# Nanobody mutations against a Bacillus SMI1/KNR4 family protein

The nanobody covers a surface of this Bacillus SMI1/KNR4 family protein made of β-strands and their adjoining loops, where acidic and polar side chains lie among aromatic and aliphatic ones. All structures and outcomes here are computed from models of the complex, not measured.

Target: MDRDHISQLLPLKICNGWSVVLNNLSSEKRMQEKYELLKLQNEKRNAVIKVIFENDQYHVKVAGLKTEKIYEEKSFNEIEQLLEELEYQIWTVGSGVLEGLQPLSQHVPNFLRLKIPEGWTVDYISLKDTDPKTLEANDDAWLFDFNQDLLQISHKAKNLLLDVGWYPEGDPTGSYGIELIKNGDWENPLEDIMCTGLKELTTQLDHIFMKEMKNEY

Starting nanobody: QVQLVESGGGSVQAGGSLRLSCAASGRYYSTKNTAWFRQAPGKERENVAVIIRPVGYTYYAESVKGRFTISRDNAKNTVYLQMNSLKPEDTAVYYCAAYQVELDSDGRIKRTIYWGQGTQVTVSS

Folding the sequences together gives this model.
Amino acid sequence: MDRDHISQLLPLKICNGWSVVLNNLSSEKRMQEKYELLKLQNEKRNAVIKVIFENDQYHVKVAGLKTEKIYEEKSFNEIEQLLEELEYQIWTVGSGVLEGLQPLSQHVPNFLRLKIPEGWTVDYISLKDTDPKTLEANDDAWLFDFNQDLLQISHKAKNLLLDVGWYPEGDPTGSYGIELIKNGDWENPLEDIMCTGLKELTTQLDHIFMKEMKNEY
Amino acid sequence: QVQLVESGGGSVQAGGSLRLSCAASGRYYSTKNTAWFRQAPGKERENVAVIIRPVGYTYYAESVKGRFTISRDNAKNTVYLQMNSLKPEDTAVYYCAAYQVELDSDGRIKRTIYWGQGTQVTVSS
Repeated sequence: MDRDHISQLLPLKICNGWSVVLNNLSSEKRMQEKYELLKLQNEKRNAVIKVIFENDQYHVKVAGLKTEKIYEEKSFNEIEQLLEELEYQIWTVGSGVLEGLQPLSQHVPNFLRLKIPEGWTVDYISLKDTDPKTLEANDDAWLFDFNQDLLQISHKAKNLLLDVGWYPEGDPTGSYGIELIKNGDWENPLEDIMCTGLKELTTQLDHIFMKEMKNEY
Repeated sequence: QVQLVESGGGSVQAGGSLRLSCAASGRYYSTKNTAWFRQAPGKERENVAVIIRPVGYTYYAESVKGRFTISRDNAKNTVYLQMNSLKPEDTAVYYCAAYQVELDSDGRIKRTIYWGQGTQVTVSS
């Protein structure tokens, strides 16, 4: 029974503009005294977020991408406290706080947490953690959270685009549509999957990430 | 149904420029990606350029990179193909195509490609 890298990852809310440079984020402890868990970079915001484990603690550091100026550095004993701070920094730095801008929301939005491996960039996300199977047909969420533009992430080195939408827009009888496109060949997607539930969506996305890491695309 | 209307074709001398337009309309239209294709006499139809919303990813055939630019005006629901430094080998009928997600007669989700009628581009030496 093979354990894959994706199954070992902790899922994260990663918002617009973040590239995943390294992702080993897991609650599993290693024998090494120091190891890297995560590196995210955002070129638009000139920022880097790093997570390391060192001296029996989790460390999160926010720095300038070009200058390497340290904006924030915090340490935690527990992974749950780390994850809360990490998602706060991803959202606020991604919103331009280091440049004096205000986030659109003071709280981290309820984006779906994803196990995005290294090599991918989140170009666009509005995908929420709301399970369509839990909604009544007259729920306002159909209007706001179920349109054709939910997730676009790219793997630039392999020229891949992963696209998720809900079709038809705002329609409770619709489906998530998942497409993986290589080299702009939208007529012949490598993956073309329809599903109706959030659990199914997450499973399919994890499967696509696993195949990509195995060089099957 | 999605309807695509191309315009901007015509004749031009080599080295010239043309701008093609593809306007999408229809009662239930919603276009995720829009592409330009071309077909020269006796040749297979080939993809020339693609633009994918909302991010606006663009892809180009190698034969047109650096010369052609695809763009989208969201307010007008129109996609453009700016063609510069035209060559005689660019002579073809140019078609726009759009990907649309629809419900079939059984209420199932399907994906359909809609094609415009084409516009002639002729590049003379």

Numbering runs sequentially along each chain, not by an antibody scheme. Mutations are always in the binder, and residues numbered above 120 are the target's. Each candidate is built on, and compared with, the incumbent, the best design so far.

## 1. V50->T/A97->W/L103->F/I109->T

In CDR2, V50 rests on target W186. In CDR3, A97 has no stable contact, L103 meets P168, and I109 meets Y167, P168 and M194. Incorporating these mutations is predicted to reduce affinity. W97 reaches E187 and F103 adds Y167, but T50 leaves W186 and T109 keeps only M194. Lost nonpolar contact may contribute, though no mutation is isolated.

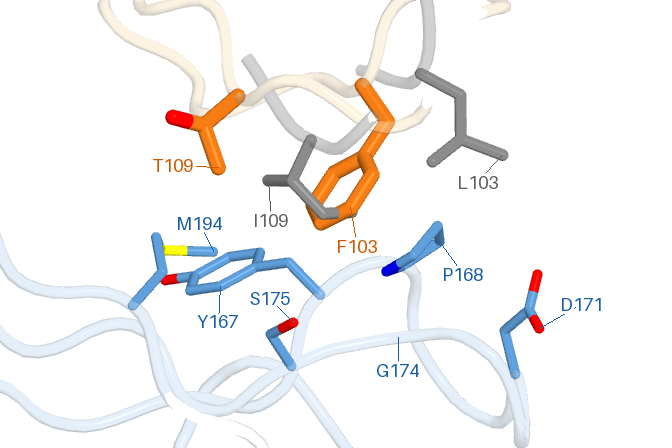
I109->T and L103->F near target Y167, P168 and M194, with old side chains gray, new ones orange and target residues blue. Each close-up shows one of several predicted models, with close polar atoms joined by dashes; some don't hold up in repeat predictions, and the text doesn't count them.

## 2. Y57->W

Y57 in CDR2 hydrogen-bonds to target D123 and lies against Q152, S154 and L161. As a variant of the incumbent, Y57->W is a weaker predicted binder. The pose shifts and W57 retains only L161, suggesting that the larger ring fits poorly here.

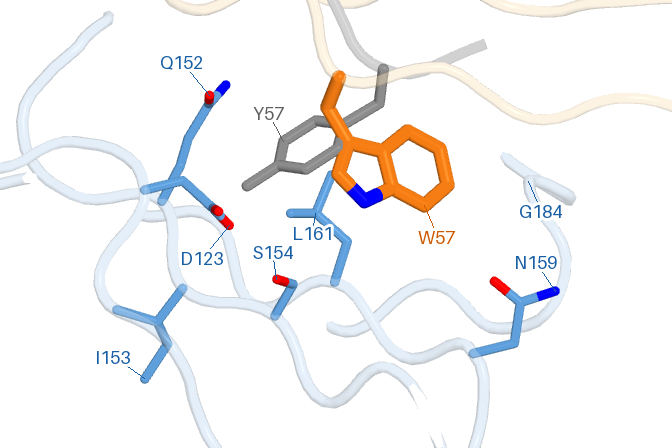
Y57->W beside target D123, Q152, S154 and L161.

## 3. Y57->A/A97->W/Y99->N/I109->T

Y57 and CDR3's Y99 hydrogen-bond to target D123 and E179, respectively, and Y99 also contacts W186. A97 is unengaged, while I109 covers Y167, P168 and M194. The modelled outcome for target engagement is a large loss. W97 finds W186, but A57 disengages and N99 and T109 only graze the target. Shrinking several contact residues together is the likely cost.

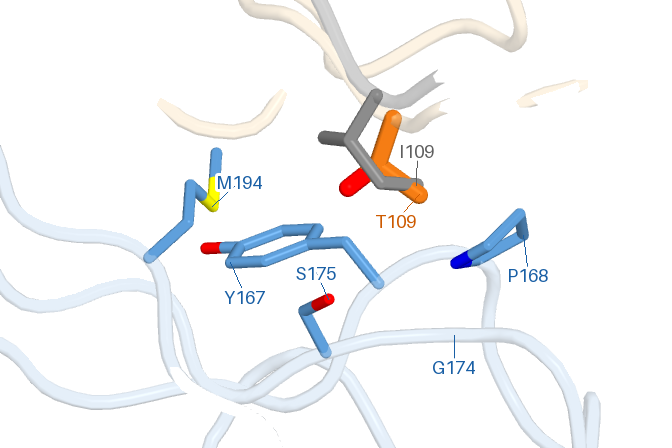
I109->T near target Y167, P168 and M194.

## 4. I113->T

I113 in CDR3 leans on target W186. Set against the incumbent, this variant is predicted to bind more weakly. T113 still touches W186, so its own contacts do not explain the result. Elsewhere, binder S30 loses its hydrogen bond to Q148, and F37 and P54 lose contacts.

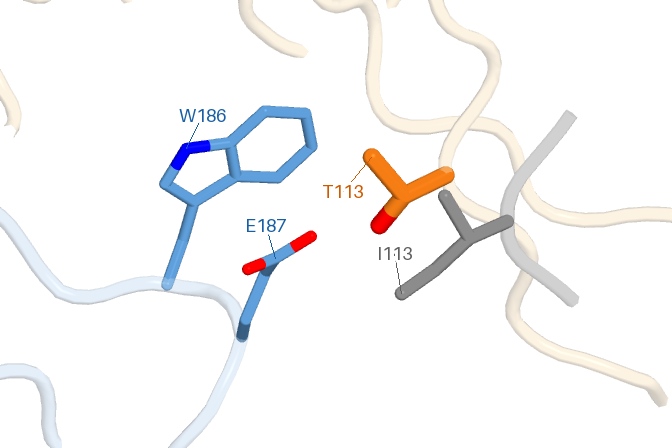
I113->T beside target W186 and E187.

## 5. T31->N/I52->W/P54->H/I113->W

T31 in CDR1 brushes target Q148. In CDR2, I52 contacts L161 and P54 sits against Y124, D149 and Q152, while I113 meets W186. With these mutations, the modelled association deteriorates sharply. The binder cannot be placed reliably, so new contacts are unknown. The bulky rings may overcrowd the interface.

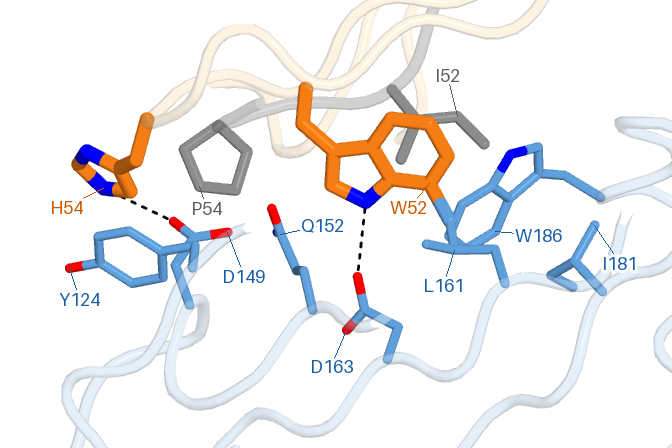
I52->W and P54->H near target Y124, D149, Q152 and L161.

## 6. R111->Y

R111 in CDR3 forms salt bridges with target E179 and D192. Incorporating R111->Y is expected to leave affinity about the same, and the incumbent stays. Y111 hydrogen-bonds to E179 and contacts W186, which may offset the lost charge pairing.

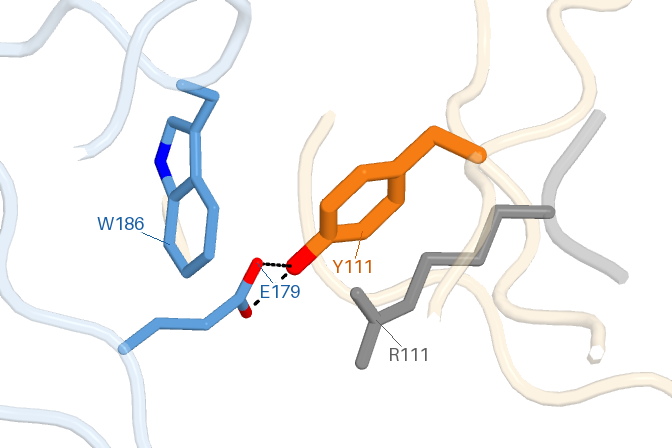
R111->Y near target E179 and W186, with the old binder laid onto the new pose.

## 7. V55->S

V55 in CDR2 touches target D123 and Q152, and its backbone hydrogen-bonds to Q152. The serine variant is a stronger predicted binder and becomes the incumbent. S55 keeps these contacts and adds a side-chain hydrogen bond to Q152, so a small hydroxyl appears to suit this polar spot. Binder K32 and N47 also gain hydrogen bonds, to Y167 and the G184 backbone.

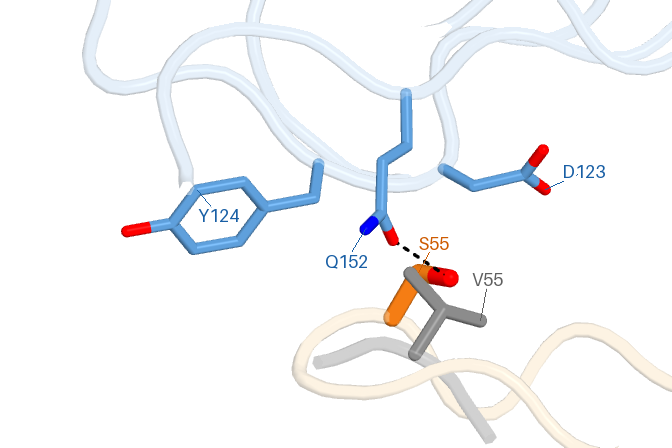
V55->S beside target D123, Y124 and Q152.

## 8. Y59->R

Y59 in CDR2 lies across target N159, N183 and G184. The predicted outcome for engagement is a large loss. No dependable pose emerges, leaving the cause uncertain. A flat ring may suit this uncharged patch better than a flexible cation.

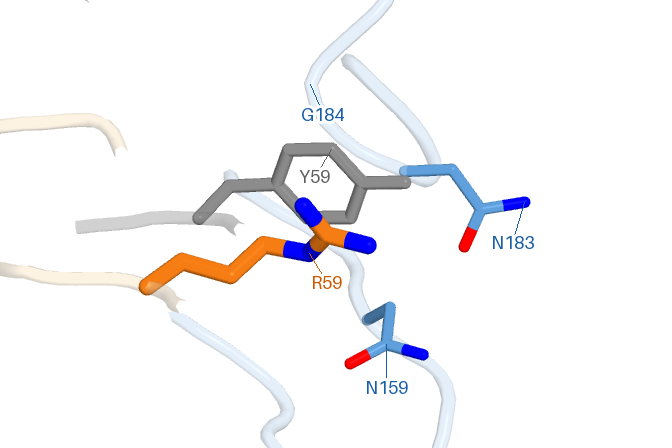
Y59->R near target N159, N183 and G184.

## 9. I113->T

With S55 present, I113 contacts target W186 and E187. Set against the incumbent, the threonine variant is a roughly equivalent binder in the model and is not retained. T113 trades nonpolar contact for a hydrogen bond to E187. That bond, absent in candidate 4, may explain why the same mutation is tolerated here.

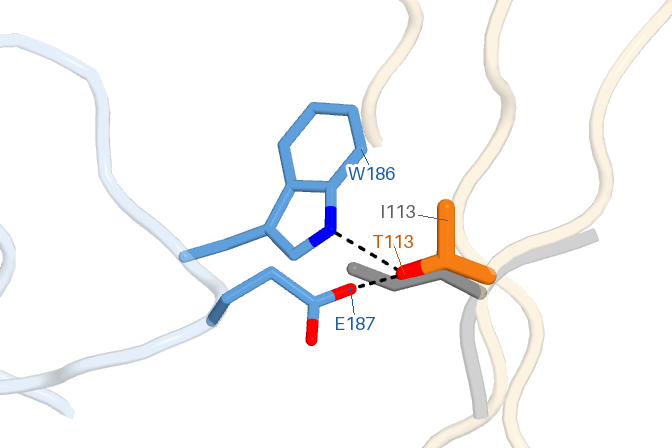
I113->T next to target W186 and E187.

## 10. S30->Q/I52->L/Y57->F/I113->L

The backbone of S30 in CDR1 hydrogen-bonds to target Q148. I52 touches L161, Y57 touches S154 and L161, and I113 touches W186 and E187. With these mutations, predicted association deteriorates greatly. Q30 loses the hydrogen bond and L113 leaves W186, while F57 keeps the tyrosine's contacts and L52 adds Q152 and W186. These modest changes do not readily explain so large a loss.

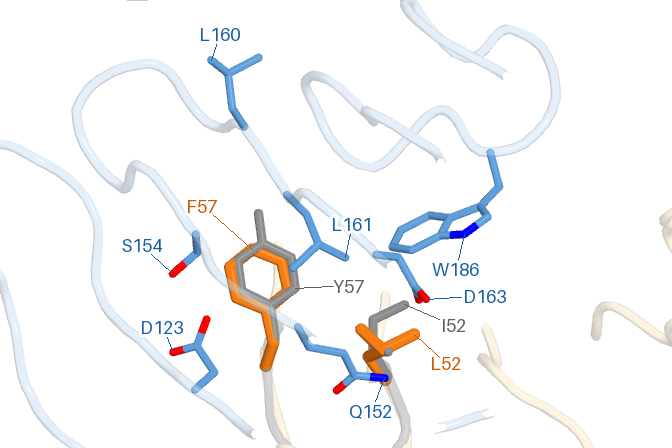
Y57->F and I52->L near target Q152, S154, L161 and W186.

## 11. N33->M

N33 in CDR1 rests against target W186. Incorporating N33->M is predicted to boost affinity, and it is carried forward. M33 contacts the same tryptophan, and its flexible, nonpolar chain probably matches the indole ring better than an amide does. The gain comes even though binder Y99 loses its hydrogen bond to E179.

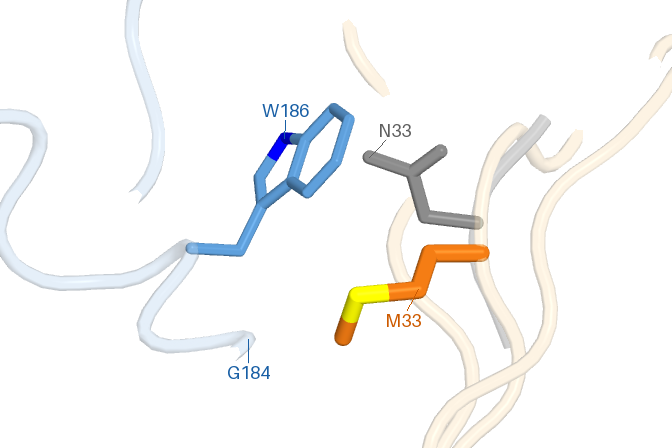
N33->M beside target G184 and W186.

## 12. S55->G/Y99->P/L103->D/R111->D

S55 hydrogen-bonds to target Q152, Y99 meets W186 and E187, L103 meets Y167, P168 and M194, and R111 pairs with E179 and D192. This variant is a far weaker predicted binder than the incumbent. The pose shifts, G55 keeps only its backbone bond, P99 keeps only W186, D103 skims P168 and D111 disengages. Placing aspartates at a nonpolar patch and opposite target carboxylates plausibly contributes.

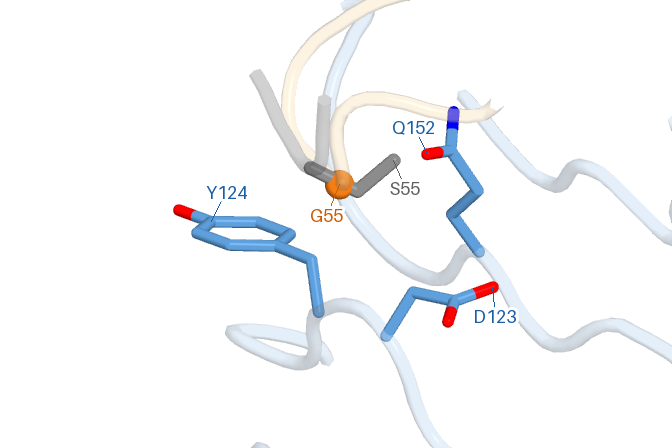
S55->G beside target D123, Y124 and Q152.

## 13. I52->A/P54->I/Y99->R/V101->S

I52 now contacts target Q152, L161 and W186, and P54 contacts Y124 and D149. In CDR3, Y99 meets W186 and E187, and V101 meets Y167. The computed outcome for engagement is an improvement, and all four mutations enter the incumbent.

R99 forms a salt bridge with E179, hydrogen-bonds to the W186 backbone and lies against that residue. I54 and S101 keep their predecessors' partners, while A52 only brushes Q152. Binder A35 and F37 gain contact with W186, and M33 with I181. Arginine seems well matched to an acid beside an aromatic ring, but its share of the gain is not isolated.

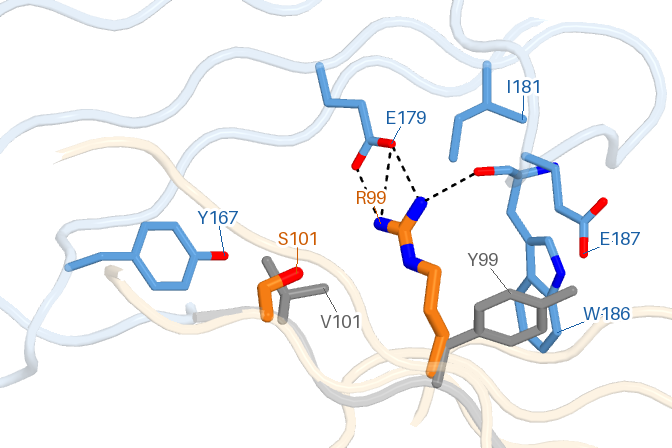
Y99->R and V101->S near target Y167, E179 and W186.

## 14. S55->N

S55 touches target D123 and Q152 and hydrogen-bonds to the latter. Set against the incumbent, the asparagine variant is predicted to bind far more weakly. N55 touches both residues but hydrogen-bonds to D123 instead. This suggests that the link to Q152 or serine's small size matters, although the contacts hardly explain the scale of the loss.

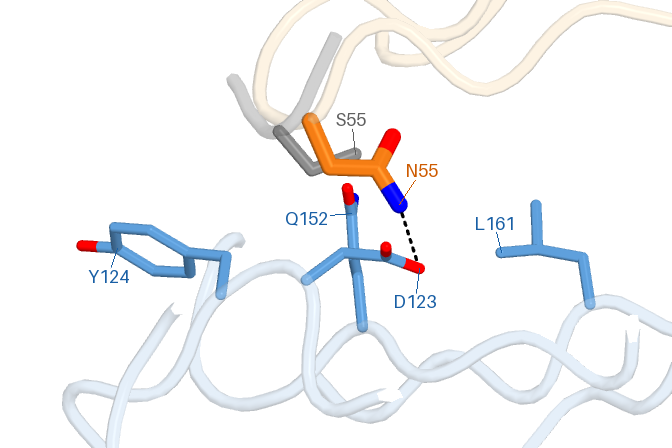
S55->N near target D123, Y124 and Q152.

## 15. G107->S

G107 in CDR3 makes only glancing contact with target M194. With G107->S, the modelled association seems to hold, and the incumbent is unchanged. S107 is equally peripheral, which probably explains the indifference.

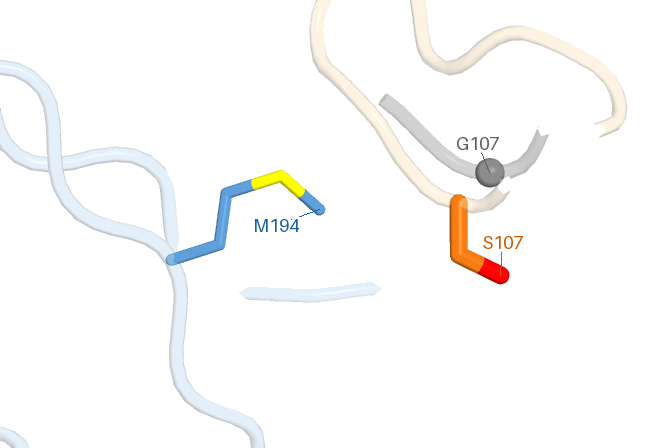
G107->S near target M194.

## 16. Y29->W/Y57->R/Y59->L/L103->P

Y29 in CDR1 grazes target Q148, Y57 meets S154 and L161, and L103 meets Y167 and P168. Y59 covers N159, N183 and G184 and hydrogen-bonds to the N183 backbone. Incorporating these mutations is expected to reduce affinity. W29 and P103 keep the same partners, and R57 gains a salt bridge to D123 and a hydrogen bond to S154. L59 reaches L161 but loses N183, which may help outweigh those gains.

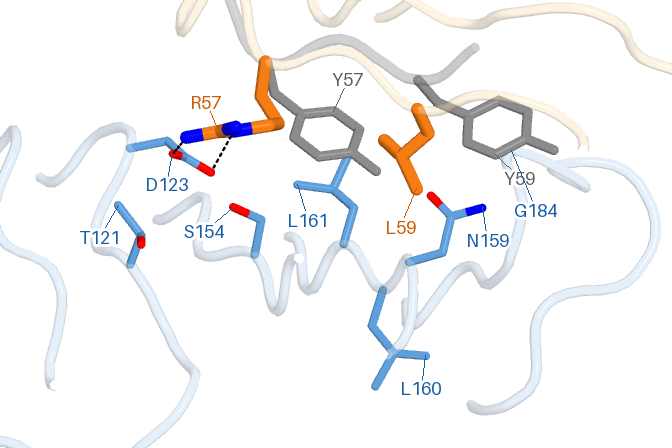
Y59->L and Y57->R near target D123, S154, N159, L161 and G184.

## 17. Y29->F/Y57->H/R108->Q/I109->T

Y29 and CDR3's R108 lightly touch target Q148 and M194, respectively. Y57 contacts S154 and L161, and I109 contacts Y167 and M194. This variant is a weaker predicted binder than the incumbent. F29 gains a backbone hydrogen bond to Q148 and H57 keeps the tyrosine's partners, but Q108 disengages and T109 loses Y167. Reduced cover of Y167 and M194 is one possible cause.

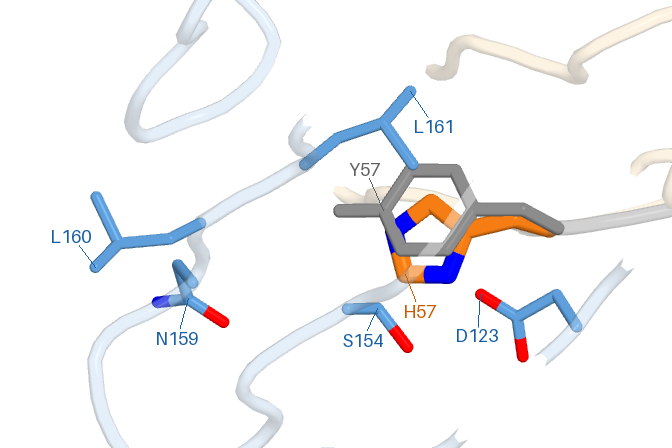
Y57->H beside target S154 and L161.

## What the predictions favor

The best design is candidate 13, carrying N33->M/I52->A/P54->I/V55->S/Y99->R/V101->S. It is predicted to bind far better than the starting nanobody, with a confidently modelled interface.

Final nanobody: QVQLVESGGGSVQAGGSLRLSCAASGRYYSTKMTAWFRQAPGKERENVAVIARISGYTYYAESVKGRFTISRDNAKNTVYLQMNSLKPEDTAVYYCAARQSELDSDGRIKRTIYWGQGTQVTVSS

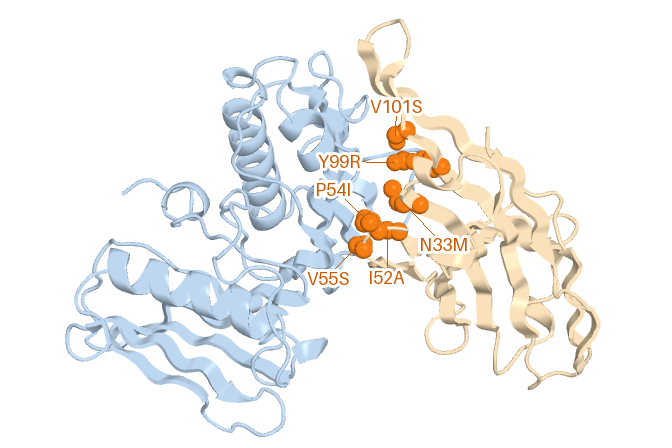
The final complex, with the target pale blue, the binder pale orange and side chains that differ from the start as orange spheres.

The predictions favor nonpolar cover around target W186, supplied by binder M33, A35, F37, A97 and I113, with methionine at 33 supported by a single mutation. The target's acids are met by cations: binder K32 pairs with D163, R53 with D149, R99 with E179, and R111 with E179 and D192, although tyrosine is tolerated at 111.

In CDR2, the models prefer serine at 55, hydrogen-bonded to target Q152, and retain tyrosines at 57 and 59 over the surface from S154 to G184. Binder L103 and I109 provide aliphatic contact around target Y167, P168 and M194.

Single mutations argue against asparagine at 55, tryptophan at 57 and arginine at 59. Evidence from combined mutations, which is less certain, also discourages threonine at 109, aspartate at 103 and 111, and bulky rings at 52 and 54.